Mutating an antibody Fv against a Sphingobacterium DUF4377 domain-containing protein

Target sequence: MKRLLLAALIGTAALVSFSSCKKEYITQEVNVLDGTSYVFPVKSTEWIKEGNNTYRKDVAISDLDQRYYEDGHVSAAIIFDTSNDRYEAIPSELYGYQFSYNYSIGVVRIYANDVSGSTPVAPDNMKVKIVLTDASIGN

Starting heavy (HC) and light (LC) chains, each numbered sequentially: VH: DVHLQESGPGLVKPSQSLSLTCYVTGYSITNENLLTWIRQFPGNKLEWMGYIFYKGTTSYNPSLKNRISITRDTSKNQFFLKLNSVTAEDTASYYCAAIIFLEYYSEEYWGQGTTLTVSS VL: QIVLTQSPAIMSASPGEKVTLTCSASSTVGTRFLYWYQQKPGSSPKLWIYSTSNLESGVPARFSGSGSGTSYSLTISSLEAEDGASYFCHQTYESPRTFGGGTKLEIK

Predicted complex (target, then binder):
């Protein structure tokens, strides 16, 4: 038996039936592929040093479940607090760092490799935007 | 006593490919580093060409677009520059350089350079 | 791309003079990412000053660096004959990494 899901537009008046008392309600199955956006402030002091020039920040996201991990996608972008005019998508080379990320169930790991040539330091304070995007299996 | 030395053909004809080798001694390129190619034109203008990072990723100057490739062979302790479809504008002295990442600081080493002339 | 402009291309000065070389950037460069190189004829460039103001090992104390944003300088407090060289600023703030056109410092 197919389960029918009502559209996200179901209001408080969903059961209103005025012109005939016997009118049946029609429910329609709607497949919703959603995206959920998270923005995290990350202080320079929160980065964990790995090796001589690499810094990692682990971002816990409990909504990053099996569905997003297997079928969906995680995208990431950053914006420095001191240069707040645009988000920069990662992976990319920005401001003397190579930024990259990976993810597992419940966590996104962001890497900053200081490739400037100076004494390595953690990135300045920033915001990290993470988007979980659902998808249908195409193969 | 880290030492870098460029080696290449000296003369290349237009439309051919340039291949340069950087020989590294006194340091293993399997360690944490940034291996770089820089060129200097007649008239002394310097141009950063690109690097290969010790984790394998590369970064190239967009002015060189799809003509450039930087690779390495860790078993030979060497890294390489390939530049395709050369023209007279590619005539320059070519330098290899390494930035070595240490626990509390970085060190920078340059080769002595090798001159490449593109001429018919 | 950040363009670094060094003017003049050639500068002459006598031993004992104070010399200031300038580097102007087309957009903001973070101070950690601005470098100076010295190059003598027949030699490769040598890192001279890193992160705006830090002297590389072996660089004489008469050299200093300063600046922020789009304006940077290298100063020699009392010029010596051995300081005759070309000096280049360099930035690693944005890719592509770029060099200034250089200033050749000639000793009178």

All structures and binding outcomes here were predicted by computation, not measured.

Step 1. HC F53L left the Fv about as likely to bind, by the model, and was not kept. The CDR-H2 phenylalanine had rested against target N53, N113 and V115, whereas leucine held only N113. Hydrogen bonds from HC K55 to target T54 and from HC T57 to target Q98 also disappeared, at no evident cost.

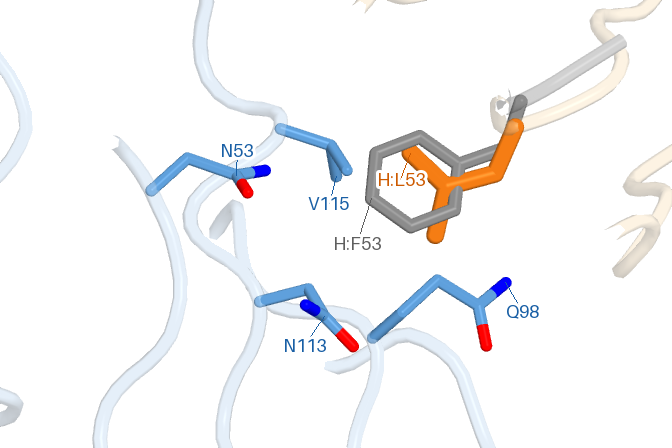
HC F53L, with the old side chain in gray, the new one in orange and target N53, Q98, N113 and V115 in blue. In every panel, a dashed line is a polar contact in that particular model; a bond that most other predictions lack is treated as absent in the text.

Step 2. HC E32N made no real difference to the predicted chance of binding, so the starting sequence remained the working design. In CDR-H1, glutamate had touched target N52 and bonded to its backbone. The shorter asparagine bonded to target N53 instead, plausibly an even trade on this polar loop.

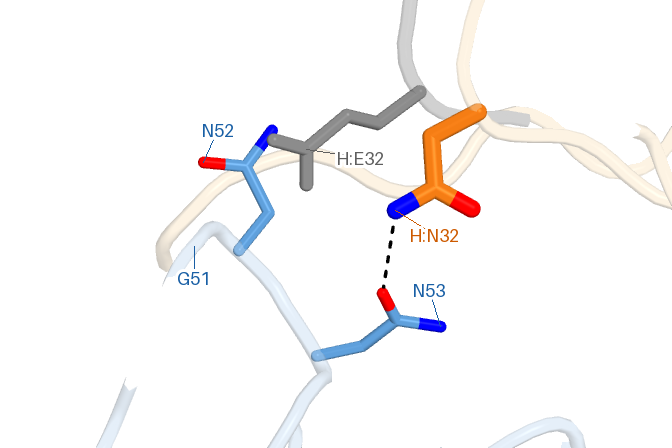
HC E32N beside target G51, N52 and N53.

Step 3. With HC Y51I and LC T92N, the model judged binding less likely, and both were dropped. HC Y51 had hydrogen-bonded to target E93 and Q98, and LC T92 to the backbone of target S116. Isoleucine cannot replace a hydroxyl's bonds, but the variant could not be placed reliably, and neither mutation was tested alone.

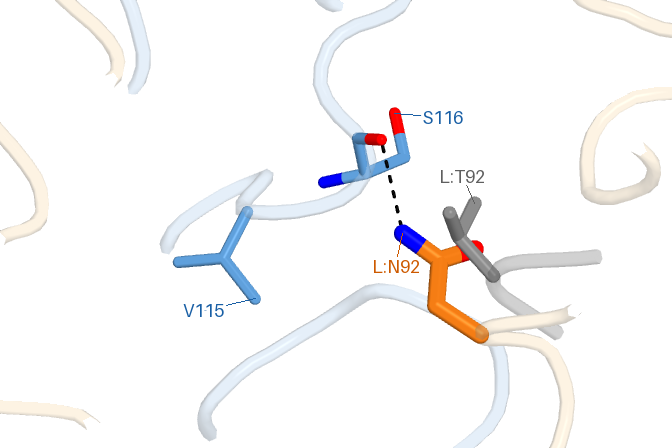
LC T92N beside target V115 and S116.

Step 4. HC L34E/Y51V/F53V with LC Y93S was far less likely to bind, by the model, and was discarded. No dependable complex emerged. HC L34 and F53 had covered target V115, HC Y51 had engaged target E93 and Q98, and LC Y93 had lain against target Y95. Removing three rings while placing a charge beside a valine probably undermined this patch.

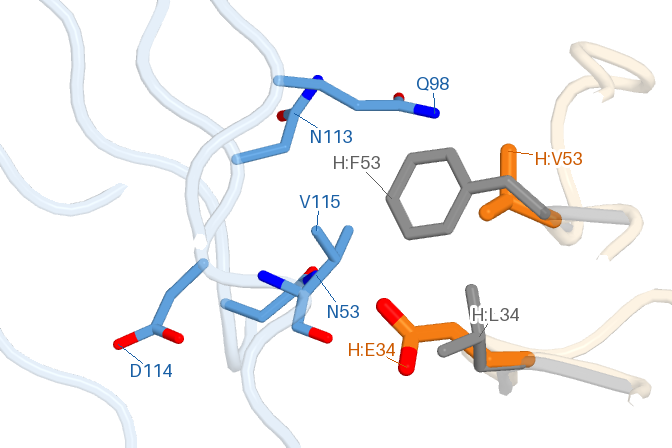
HC F53V/L34E laid onto the earlier pose, with target N53, Q98, N113, D114 and V115.

Step 5. Predicted binding was about as likely after HC Y54K, which was not adopted. The tyrosine's hydrogen bond to target N53 gave way to lysine bonds with target T54 and N113. Neighboring HC K55 lost its own bond to target T54, so the new lysine may partly have taken over an existing role.

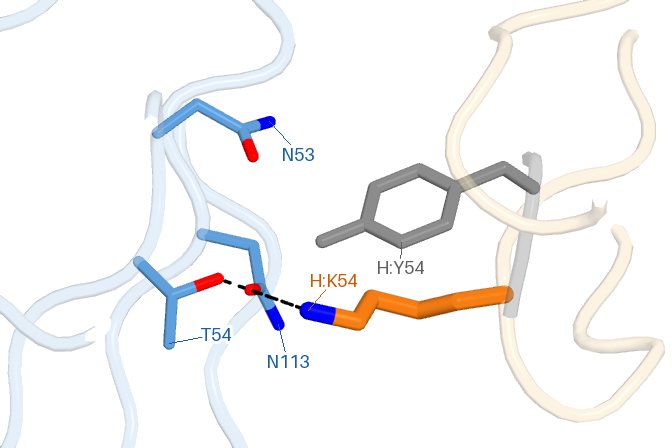
HC Y54K beside target N53, T54 and N113.

Step 6. LC S95N, in CDR-L3, left the modelled likelihood of binding essentially level, and the working design stood. Serine had only grazed target E93, while asparagine hydrogen-bonded to it. That carboxylate already had HC Y51, HC S59 and LC R97 as partners, perhaps leaving little to gain.

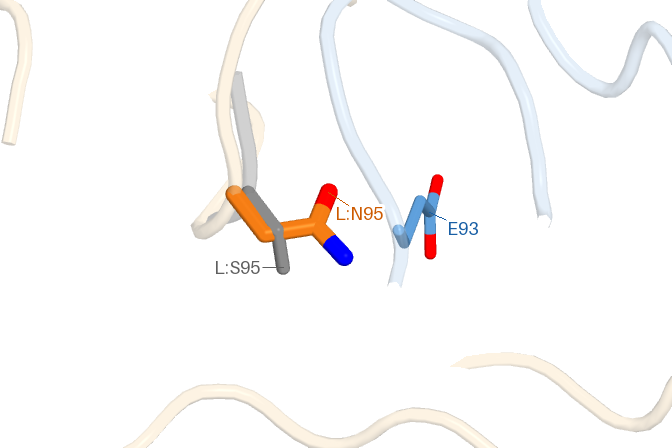
LC S95N beside target E93.

Step 7. LC F33N made the Fv far more likely to bind, by the model, and entered the working design. The CDR-L1 phenylalanine had pressed against target Y95, G96 and S116; asparagine instead hydrogen-bonded to the backbone of target Y95. The main-chain bond with target G96 also moved from LC Y93 to LC T92. A small polar group apparently suited this exposed backbone better than a bulky ring.

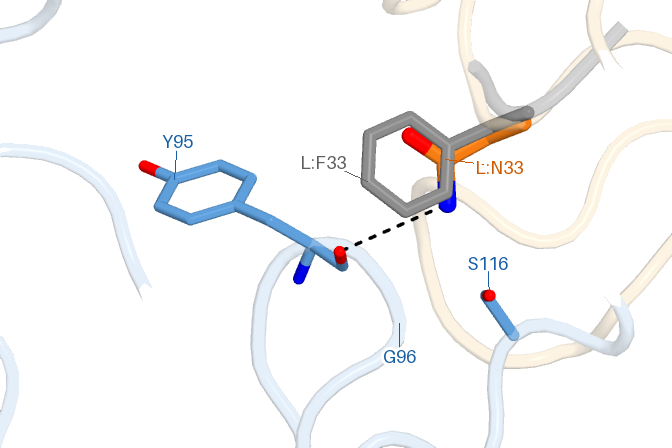
LC F33N beside target Y95, G96 and S116.

Step 8. The model rated HC T57N with LC R97E far less likely to bind than the new working design, and the pair was rejected. LC R97 had formed a salt bridge with target E93 and bonded to the backbone of target V115, while HC T57 had bonded to target Q98. Repulsion between glutamates was a reasonable suspect, though no trustworthy structure was available to check it.

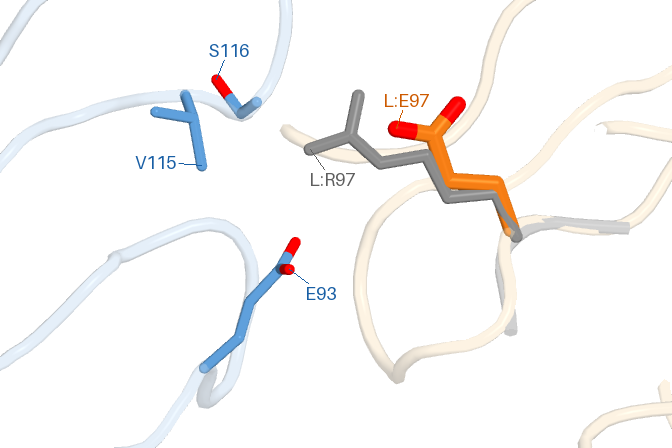
LC R97E laid onto the earlier pose, with target E93, V115 and S116.

Step 9. HC F53S/Y104D with LC N33P/E94N lowered the predicted likelihood of binding and was set aside. Serine gave up the HC F53 contacts with target N53, Q98, N113 and V115. Proline, which has no donor, lost the LC N33 bond to target Y95. The other two positions were marginal before and after, so those losses seemed the likelier causes.

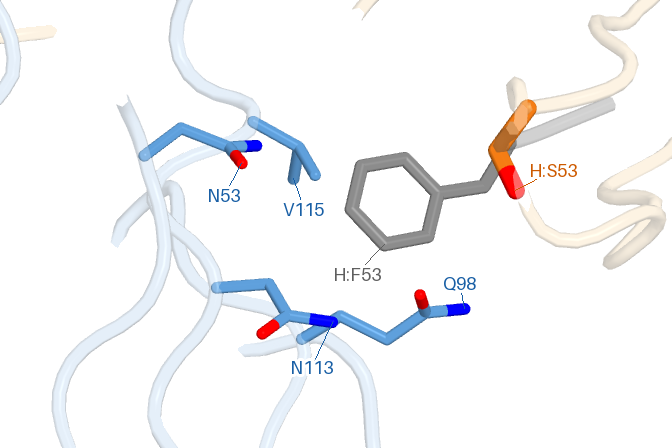
HC F53S beside target N53, Q98, N113 and V115.

Step 10. HC Y54W was, by the model, about as likely to bind as the working design and was not retained. Tyrosine had by now only brushed target N53 and T54; tryptophan bonded to the former and leaned on the latter. HC K55 lost its bond to target T54 and HC E32 its contact with target G51, possibly offsetting this.

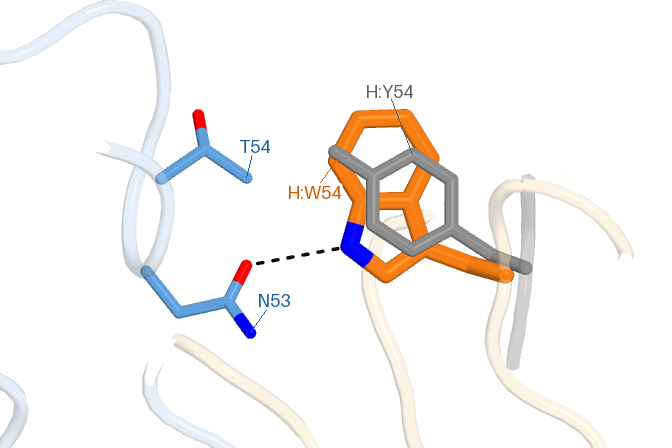
HC Y54W beside target N53 and T54.

Step 11. HC Y54T/K55L/E103K with LC Y93H made binding far less likely in the model, and none was kept. HC T54 and L55 made no lasting contact, so the lysine's bond to target T54 was gone. In CDR-H3, HC K103 lacked the main-chain bond that glutamate had made to target K49. LC H93 preserved the contacts with target Y95, which pointed tentatively to the HC mutations.

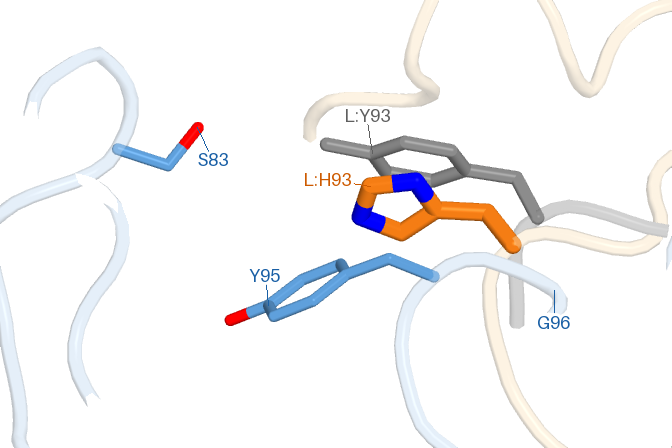
LC Y93H beside target S83, Y95 and G96.

Step 12. HC E32Y/Y51N/S106W with LC R97M was predicted to be far less likely to bind, leaving the working design unchanged. The original residues had made polar contacts across the site: HC E32 with target N52, HC Y51 and LC R97 with target E93, and HC S106 with target S118. Lost bonds or crowding by the new rings could have been responsible, but the complex was too uncertain to tell.

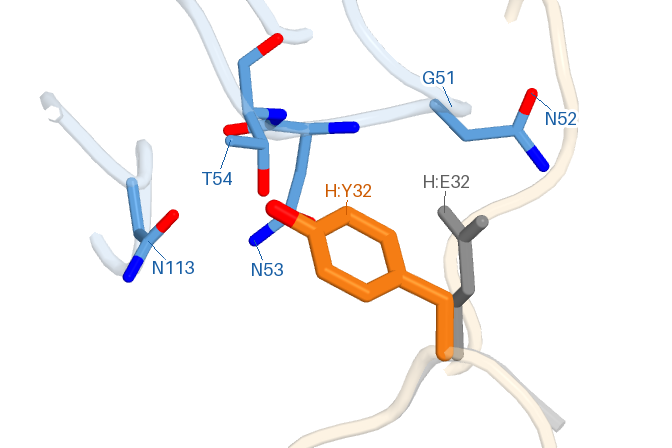
HC E32Y laid onto the earlier pose, with target G51, N52, N53, T54 and N113.

Step 13. HC F101Y/E108Q with LC Y35H/R97H was more likely to bind, by the model, and became the working design. HC Y101 kept the phenylalanine's contacts with target N52 and N53, reached target P120 and added a bond to the backbone of target D114, presumably through its hydroxyl. LC H35 retained the backbone bond to target S116 but released G117 and S118. LC H97 held target E93 by a hydrogen bond in place of the salt bridge, and HC position 108 stayed out of contact. The tyrosine was a plausible contributor, though never isolated. LC N33 also lost its bond to target Y95, hinting that step 7 owed something to removing the ring.

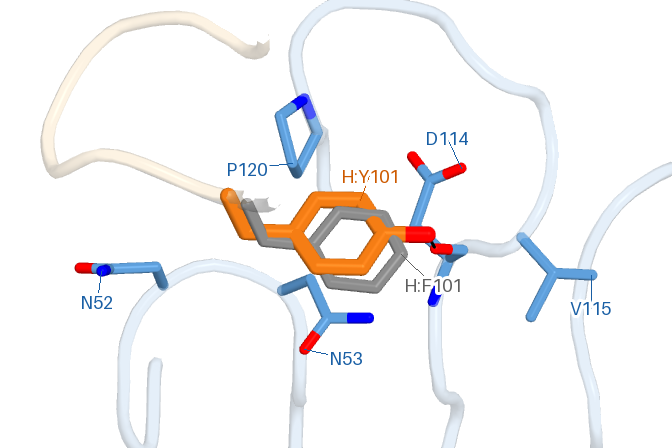
HC F101Y beside target N52, N53, D114, V115 and P120.

Step 14. The modelled chance of binding fell with HC S59Y and LC R32K/S51Y/Y93Q, which were not carried forward. LC K32 kept the salt bridge to target D114 but lost the arginine residue's bonds to target S118 and T119. LC Q93 lost the main-chain bond with target G96. HC Y59 gained contact with target Q98, and LC Y51 with target S116 and T119, apparently too little to compensate.

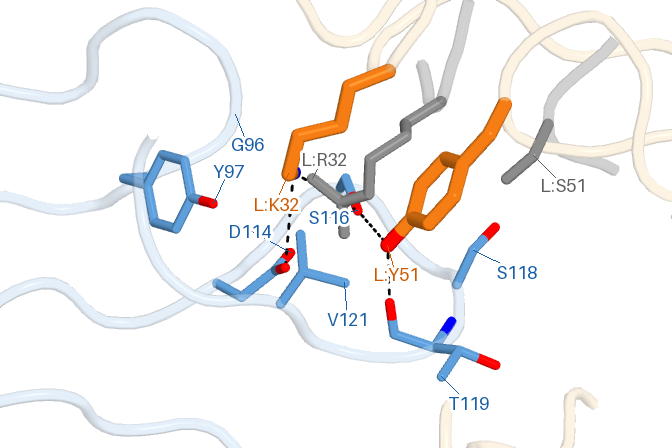
LC R32K/S51Y beside target G96, Y97, D114, S116, S118, T119 and V121.

Step 15. After HC L102V, the model found binding about equally likely, and leucine stayed. Both side chains only skimmed target N52, consistent with a peripheral position. LC R32 lost its main-chain bond to target S118 without an obvious penalty.

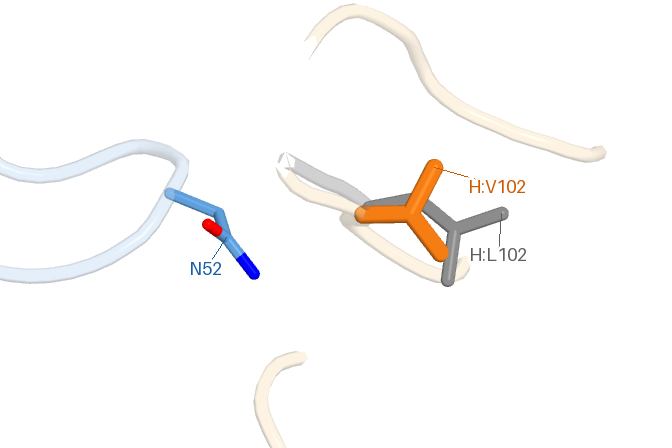
HC L102V beside target N52.

Step 16. HC F53L/S106I made binding more likely, by the model, and both were kept. Isoleucine exchanged the serine's bond to the backbone of target S118 for packing against target G117 and S118. Leucine still covered target Q98, N113 and V115, while HC Y51 gained contact with target V115 and HC K55 bonded to target N113. HC F53L had been neutral in step 1, which suggested a role for the isoleucine, although the background had since changed.

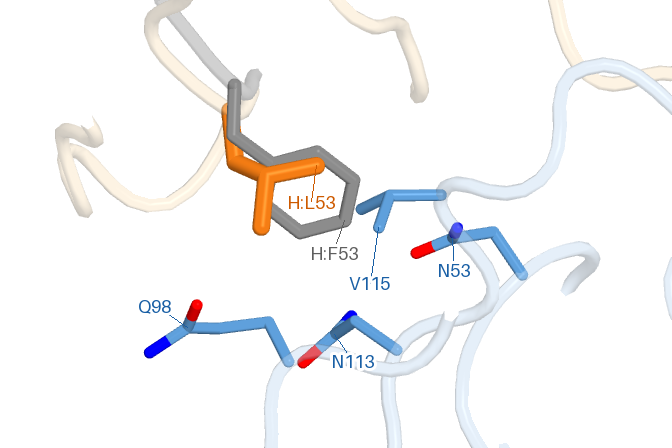
HC F53L beside target N53, Q98, N113 and V115.

The best design came from step 16 and carried HC F53L/F101Y/S106I/E108Q and LC F33N/Y35H/R97H. It had a confidently predicted interface and was, by the model, far more likely to bind than the start.

Final sequence: VH: DVHLQESGPGLVKPSQSLSLTCYVTGYSITNENLLTWIRQFPGNKLEWMGYILYKGTTSYNPSLKNRISITRDTSKNQFFLKLNSVTAEDTASYYCAAIIYLEYYIEQYWGQGTTLTVSS VL: QIVLTQSPAIMSASPGEKVTLTCSASSTVGTRNLHWYQQKPGSSPKLWIYSTSNLESGVPARFSGSGSGTSYSLTISSLEAEDGASYFCHQTYESPHTFGGGTKLEIK

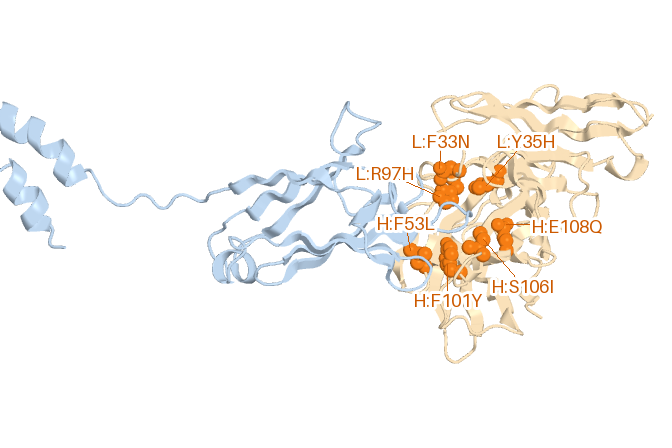
The final complex, with the target in pale blue, the binder in pale orange and side chains that differ from the start as orange spheres.

Overall, the predictions favored a binder that satisfied the exposed backbone of the target's loops. The clearest preference was for small, polar asparagine over phenylalanine at LC 33, near target Y95 and G96, with LC Y93 pairing along their main chain. Target D114 through V121 was held by the charge and donors of LC R32 and by hydrogen bonds from LC H35, LC S51, LC T92 and HC Y101. Nonpolar HC L34, L53 and I106 supplied packing around target V115 and G117. Target E93 was suited by donors, namely HC Y51 and arginine or histidine at LC 97, while HC E32 and K55 served the polar patch around target N52 and N113.

The substitutions tried alone at HC 32, HC 54, HC 102 and LC 95 brought no predicted gain. The predictions disfavored an acid facing target E93 or V115, replacement of HC Y51, shrinking HC 53 to valine or serine, and loss of HC K55 or LC R32, although each of those cautions came only from combined mutations.